User: The target is a phage regulatory CII family protein from Bilophila wadsworthia.

Target sequence: MKEGTPNIGAVCQRLAKHAPSGLSVEQIVYRLGRPYNTLMSELSPLRDTHKFDVNLLIPLMRLAGSTEPLHEMARALGGVYVDFLPVSDAAHPVHG

Starting nanobody, numbered sequentially: EVQLVESGGGLVQAGGSLRLSCVASGITGNLDVMAWYRQPPGNERDWVATIFDDDLKYADSVKGRFTVSRDNAKNTLYLQMNSLEPEDTATYYCWDLLRGIWGQGTLVTVSS

Computed backbone of the complex, before any changes:
Amino acid sequence: MKEGTPNIGAVCQRLAKHAPSGLSVEQIVYRLGRPYNTLMSELSPLRDTHKFDVNLLIPLMRLAGSTEPLHEMARALGGVYVDFLPVSDAAHPVHG
Amino acid sequence: EVQLVESGGGLVQAGGSLRLSCVASGITGNLDVMAWYRQPPGNERDWVATIFDDDLKYADSVKGRFTVSRDNAKNTLYLQMNSLEPEDTATYYCWDLLRGIWGQGTLVTVSS
Repeated sequence: MKEGTPNIGAVCQRLAKHAPSGLSVEQIVYRLGRPYNTLMSELSPLRDTHKFDVNLLIPLMRLAGSTEPLHEMARALGGVYVDFLPVSDAAHPVHG
Repeated sequence: EVQLVESGGGLVQAGGSLRLSCVASGITGNLDVMAWYRQPPGNERDWVATIFDDDLKYADSVKGRFTVSRDNAKNTLYLQMNSLEPEDTATYYCWDLLRGIWGQGTLVTVSS
């Protein structure tokens, strides 16, 4: 049950384990520069002795290929997040 | 300023082939962790493939038909697309997972 304040750590932990980018959790933690057990403890909702560095939030979302934590934060603050894609399909250049 | 520019899209008959390029400019270092995504008309973006150092990963729908490669000397990522089907019609984007930048997209249309 959500109370309007999502557990962003838990969302991030799930994304690290099931990344839509196809990366394994080992590849993600390698590029974040954090050992697996450290990152999992930092993102665990059941532990408060390990603090997740909020500056890793964006790199984690990039490596996982998901902005779900951002969607959850936006919803918790009464908003909606939407991804924008580049608008370039109408002027398709092929000159070789 | 770092930019990714895709090219090589166009109209192709079903069963044909295309090679897409994604040229990175303004970067220091290599293209170590990169991905291809595609957005079919009227649909959400779909993951196509990821290259992580020397490890290649593909969506099931493209395995055996698409191949990712990289030329670090030219700062270029490639997507070789063979045995193209109409459902491969989409705008294709490259994505730098470490630097967090998208390319502008290149349209691929596969006719039957």

Expert: All structures here are computer models, and the effects on binding are predicted from them rather than measured.

User: What does L97Y do in the binder's CDR3?

Expert: It ranks lower than the starting design. Leu97 rests against the target's Leu23 and Leu63, whereas the tyrosine variant has no reliable pose. A large, polar-tipped ring may fit poorly against those leucines.

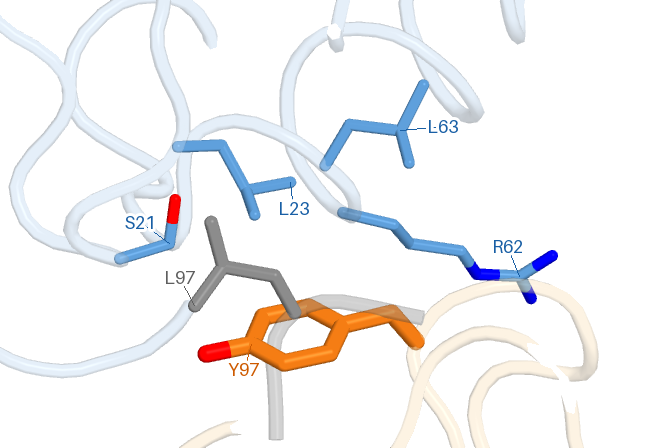
L97Y, with the old side chain gray, the new one orange, and target Ser21, Leu23, Arg62 and Leu63 blue. Throughout, dashed lines are the polar contacts of just the one model drawn; the discussion ignores those that don't recur across predictions.

User: And L98Y, next door?

Expert: The modelled interaction gets weaker. Leu98 lies against target Arg31, but the variant cannot be placed with confidence, leaving the cause unclear.

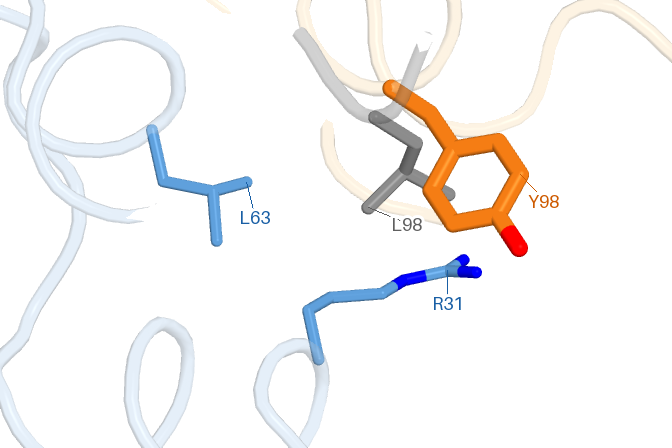
L98Y beside target Arg31 and Leu63.

User: What about V33A/G100L, in CDR1 and CDR3?

Expert: The pair ranks lower. Val33 grazes target Leu23, Arg31 and Leu63, and Gly100 grazes target Arg62. The new pose is uncertain, and neither change can be blamed alone.

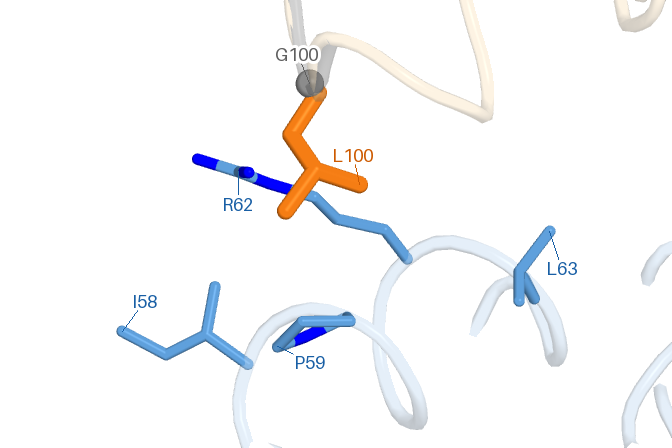
G100L laid onto the earlier pose, near target Arg62 and Leu63.

User: How does D32Q/D53N fare, in CDR1 and CDR2?

Expert: It weakens the modelled interaction. Both aspartates form salt bridges with target Arg31, and the neutral amides yield no dependable pose. Removing both negative charges plausibly costs an anchor.

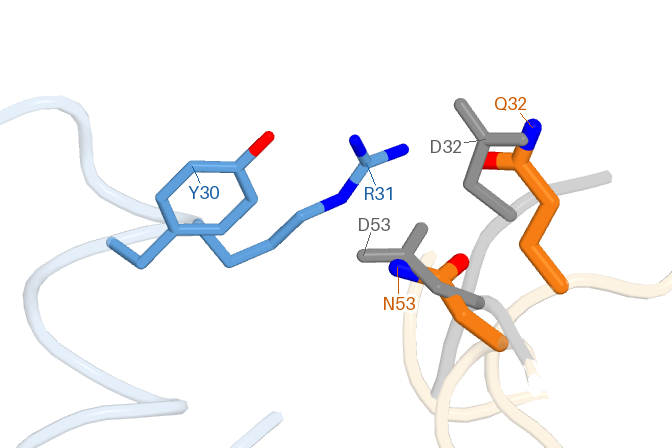
D32Q/D53N beside target Tyr30 and Arg31.

User: What happens with D55E in CDR2?

Expert: This ranks lower. Asp55 hydrogen-bonds to target Gln27. Glutamate keeps the charge and adds one carbon, but there is no trustworthy pose to explain the drop.

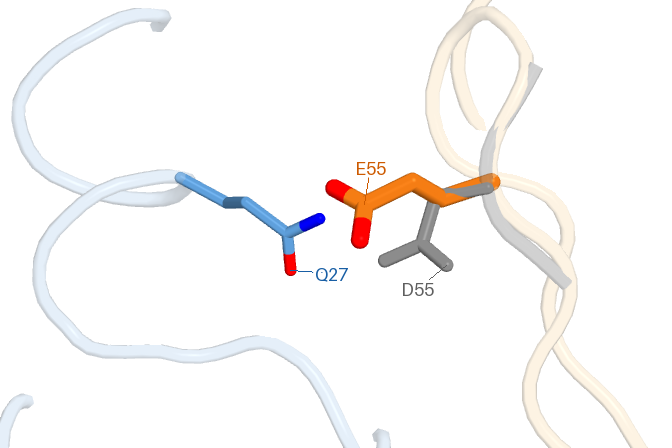
D55E laid onto the earlier pose, beside target Gln27.

User: And G100Y in CDR3?

Expert: The ranking stays about level, so the parent sequence, the best so far, is still the starting design. Unlike glycine, tyrosine presses against target Arg62 and Thr67. The pose shifts: binder Trp102 replaces Gln39 against target Leu85, and binder Lys57 loses its packing with target Gly22 and Leu23. Gains and losses may cancel.

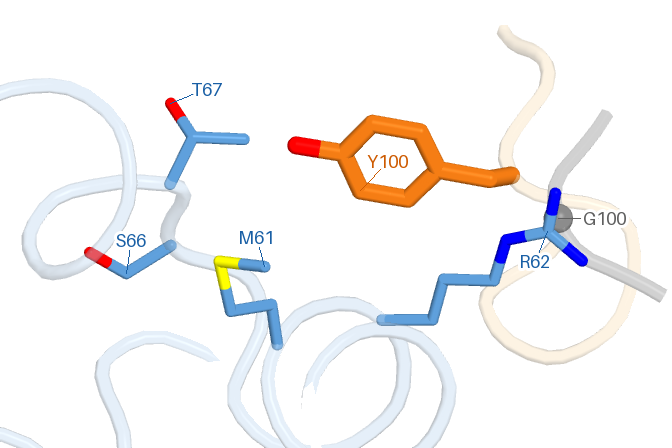
G100Y with target Met61, Arg62, Ser66 and Thr67.

User: How does L97S compare?

Expert: It ranks lower than the parent sequence, and its placement is unreliable. A small, polar serine probably cannot replace leucine's hydrophobic contact with target Leu23 and Leu63.

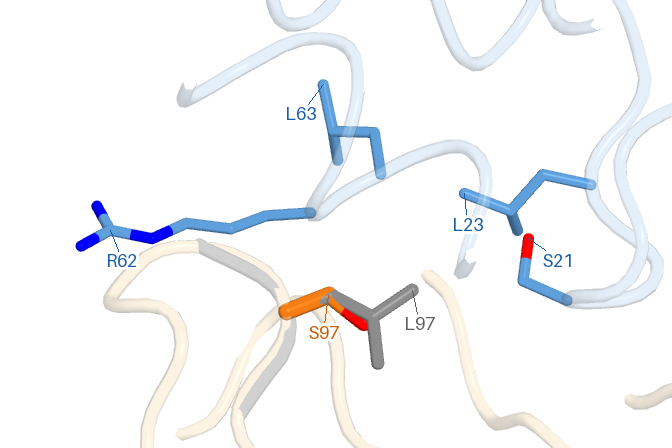
L97S laid onto the earlier pose, near target Ser21, Leu23, Arg62 and Leu63.

User: What does L98D do?

Expert: The modelled interaction gets stronger, and the change joins the parent sequence. Leucine's packing against target Arg31 becomes a salt bridge, suggesting that an opposite charge suits this spot better. Binder Asp53 loses its own bridge to that arginine. Elsewhere in the binder, Trp102 replaces Gln39 against target Leu85, and Lys57 stops packing against target Gly22.

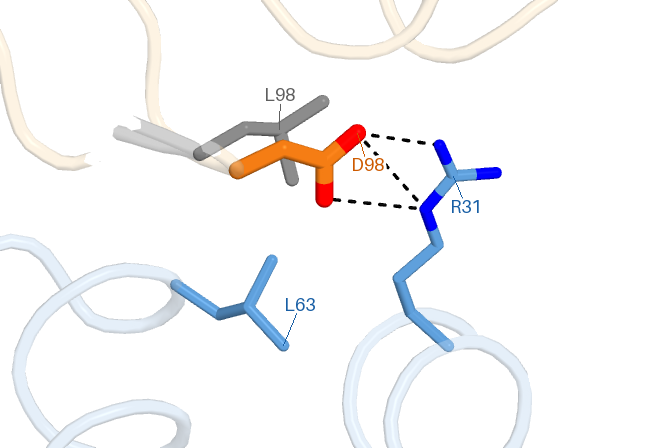
L98D beside target Arg31 and Leu63.

User: What about F52W in CDR2?

Expert: That trial ranks lower. Both rings meet target Leu23, Gln27, Tyr30 and Arg31, so the extra bulk reaches no new partner. Binder Trp95 gains contact with target Arg62, but binder Thr50 and Trp102 lose target Leu23 and Leu85, respectively. The larger ring may disturb the surrounding fit.

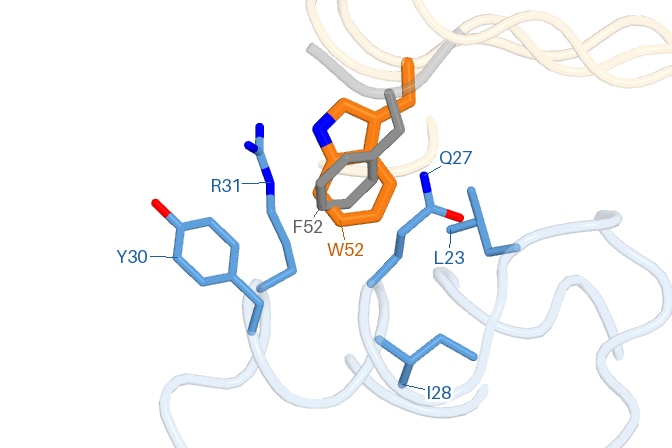
F52W with target Leu23, Gln27, Tyr30 and Arg31.

User: How does D55E behave now that Asp98 is present?

Expert: The ranking is essentially unchanged, and Asp55 stays. Either acid hydrogen-bonds to target Gln27. Since the same change ranks lower in the starting design, its effect seems to depend on the rest of the interface.

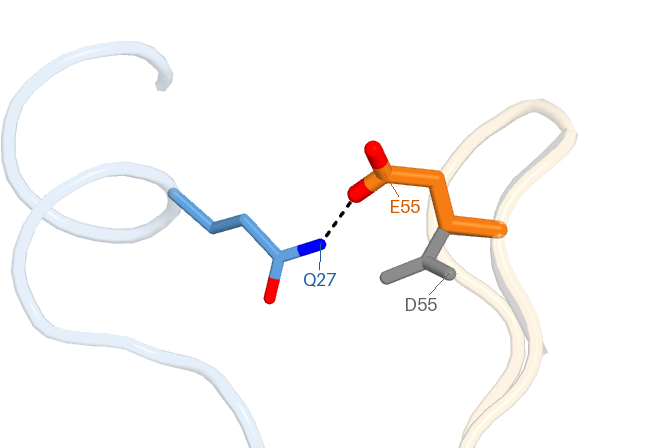
D55E beside target Gln27.

User: And G100W?

Expert: It ranks higher and is carried forward. Where glycine only brushes target Arg62, tryptophan lies against both that residue and target Gly65. The broad ring probably supplies enough new surface to outweigh the loss of binder Leu97's packing against target Leu63. Tyrosine gives no such gain in the earlier background, so an aromatic ring is no guarantee.

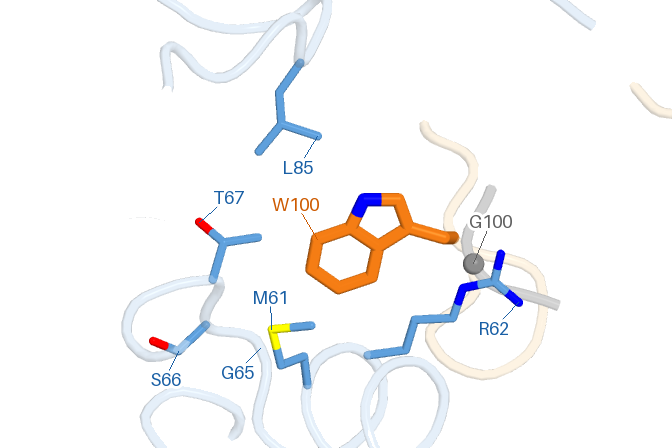
G100W with target Arg62, Gly65, Thr67 and Leu85.

User: What happens with F52N?

Expert: The modelled interaction weakens. Phenylalanine spans target Leu23, Gln27, Tyr30 and Arg31, while asparagine keeps only Leu23 and the pose moves. The small amide appears unable to cover this helical patch.

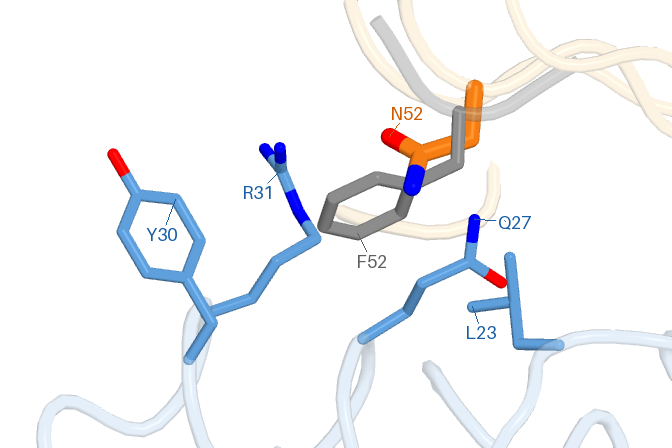
F52N with target Leu23, Gln27, Tyr30 and Arg31.

User: How does D53L fare?

Expert: This ranks higher, so Leu53 enters the parent sequence. By now Asp53 only skims target Arg31, and leucine makes similarly light contact with target Tyr30 and Arg31. Binder Tyr93 also gains contact with target Pro86. The local contacts explain little, though shedding a charge that no longer forms a salt bridge may help.

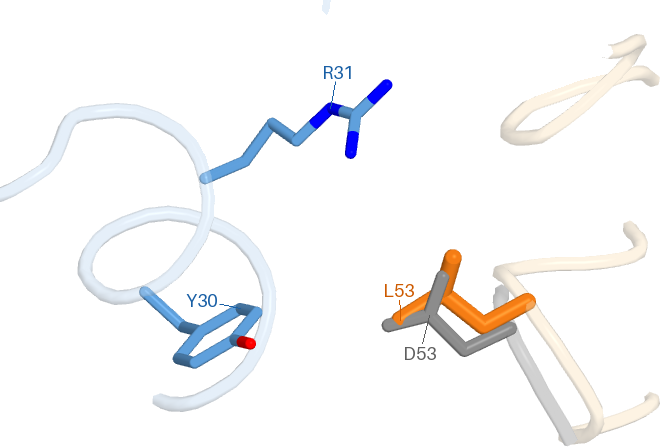
D53L beside target Tyr30 and Arg31.

User: What does L97I do?

Expert: It lowers the ranking. Leu97 now sits loosely near target Ser21, Arg62, Leu63 and Gly65. Isoleucine settles against Leu63, and binder Val33 reaches target Leu23, but the pose shifts. Binder Trp47 loses its hydrogen bond and packing with target Ser21, and binder Tyr93 leaves target Pro86. Branching closer to the backbone may buy local contact at the expense of the wider fit.

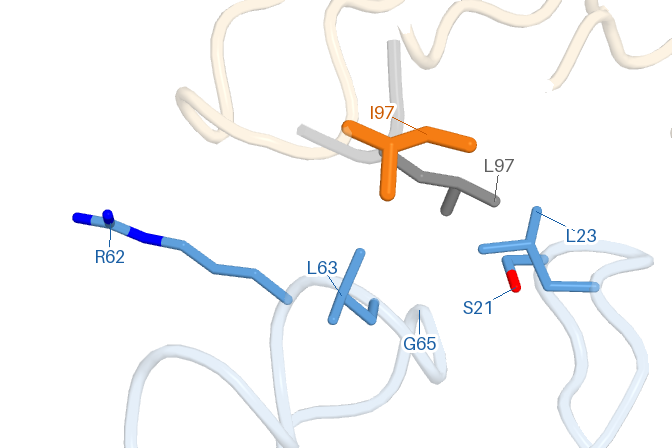
L97I with target Ser21, Leu23, Arg62, Leu63 and Gly65.

User: And D98Y?

Expert: The modelled interaction gets much weaker. Tyrosine rests against target Arg31 and makes a backbone hydrogen bond to target Arg62, but the salt bridges to Arg31 from both binder Asp98 and Asp32 disappear. Packing seems a poor substitute for charge pairing here.

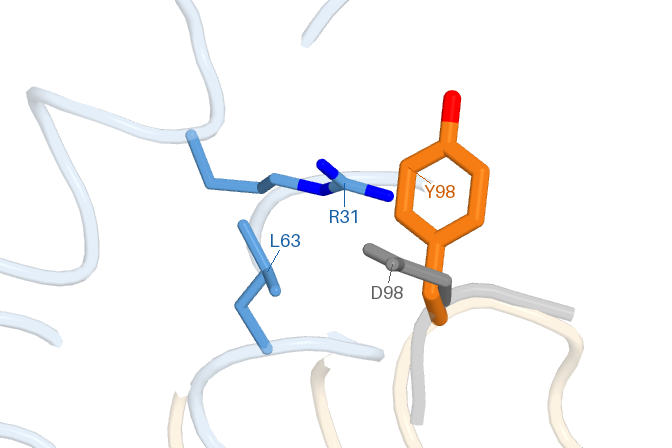
D98Y beside target Arg31 and Leu63.

User: What about D32N/D55E?

Expert: The pair ranks about the same and is not kept. Asn32 gives up aspartate's salt bridge and packing with target Arg31, retaining only a glancing contact, while Glu55 preserves the hydrogen bond to target Gln27. The charge at binder position 32 may be dispensable while Asp98 pairs with that arginine, although D32N is not tested alone.

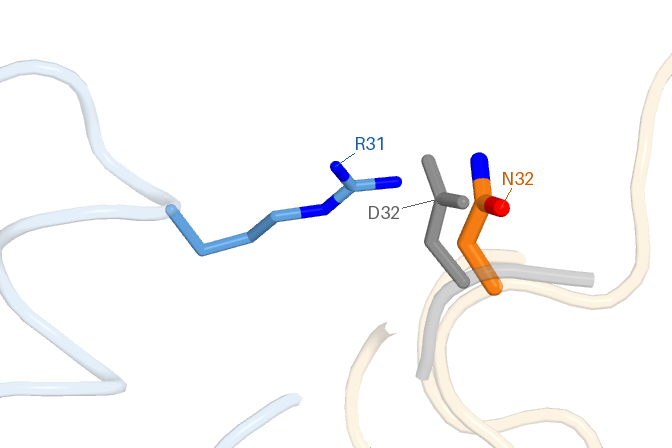
D32N beside target Arg31.

User: How does K57N/W95L compare, in CDR2 and CDR3?

Expert: Together they strengthen the modelled interaction, and both join the parent sequence. Lys57 hydrogen-bonds to target Gln27 and the backbone of target Gly22, whereas asparagine hardly reaches either. Neither Trp95 nor Leu95 has a consistent target contact. Binder Asp98 gains a backbone hydrogen bond to target Arg62, and binder Tyr93 loses target Pro86. These contacts do not clearly explain the gain, and neither change can take the credit alone.

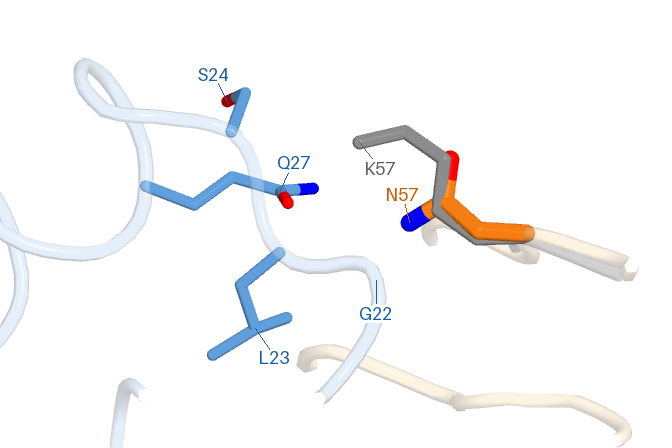
K57N near target Gly22, Leu23, Ser24 and Gln27.

User: What happens with F52M/D98L?

Expert: It ranks far lower, with no dependable pose. The changes remove both the ring covering target Leu23, Gln27, Tyr30 and Arg31 and an acid paired with Arg31. Losing two apparent anchors could explain the size of the drop, but their shares cannot be separated.

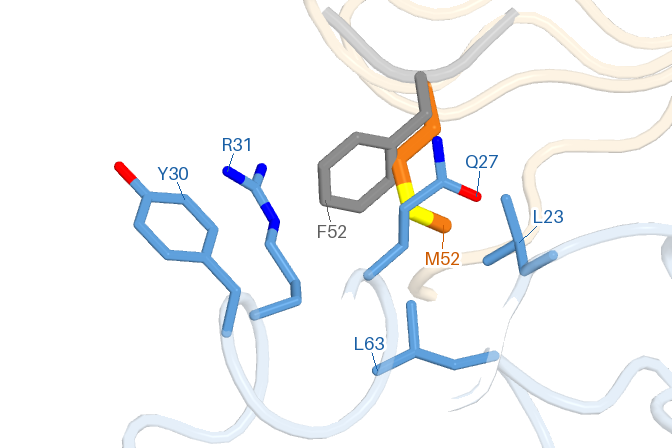
F52M laid onto the earlier pose, near target Leu23, Gln27, Tyr30 and Arg31.

User: And D98Q?

Expert: The modelled interaction is weaker. Glutamine keeps the backbone hydrogen bond to target Arg62, but the salt bridge with target Arg31 becomes a hydrogen bond. Binder Asp32 and Val33 also lose their packing against that arginine. This suggests that the negative charge matters beyond polarity alone.

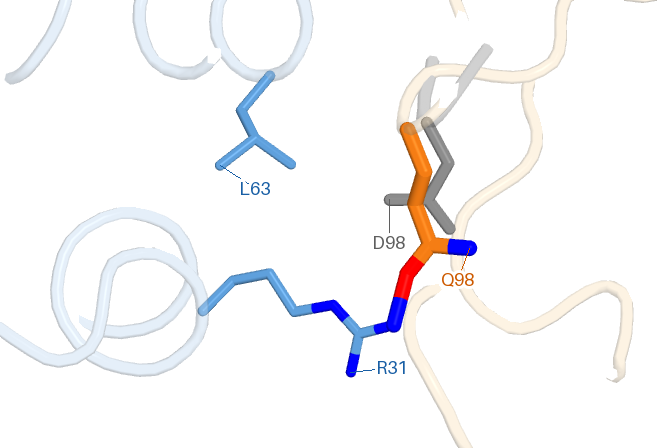
D98Q beside target Arg31 and Leu63.

User: Which design is best overall?

Expert: The one carrying D53L/K57N/W95L/L98D/G100W. It ranks far higher than the start, and its interface is predicted with confidence.

Final sequence: EVQLVESGGGLVQAGGSLRLSCVASGITGNLDVMAWYRQPPGNERDWVATIFLDDLNYADSVKGRFTVSRDNAKNTLYLQMNSLEPEDTATYYCLDLDRWIWGQGTLVTVSS

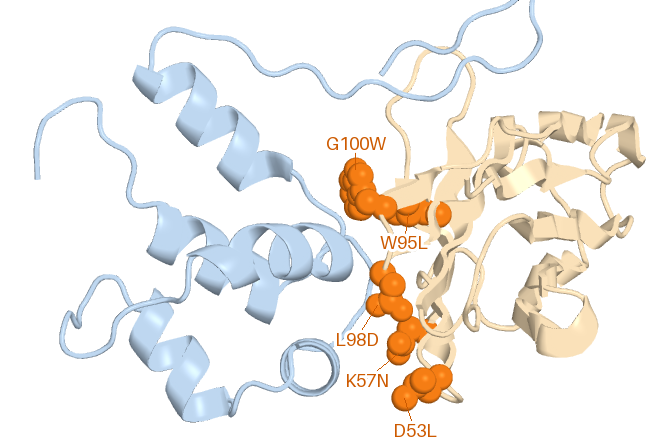
The whole final complex, with the target pale blue, the binder pale orange and the side chains that differ from the start as orange spheres.

User: What does this target want from a binder?

Expert: The predictions favor aspartate at binder position 98 to pair with target Arg31, phenylalanine at 52 to cover target Leu23, Gln27, Tyr30 and Arg31, and tryptophan at 100 against target Arg62, Gly65 and Thr67. They prefer leucine at binder positions 53 and 97, and support Asn57 and Leu95 as a pair.

Around these, binder Asp32 and Val33 also meet target Arg31, and binder Asp55 hydrogen-bonds to target Gln27. Binder Trp47 and Thr50 hydrogen-bond to the backbone of target Ser21, while framework Arg45 and Trp102 lie against target Leu85, though no trial changes those four.

The predictions argue against a neutral residue at 98, a larger ring or small amide at 52, and tyrosine, serine or isoleucine at 97. They also disfavor leaving target Arg31 without any acidic partner.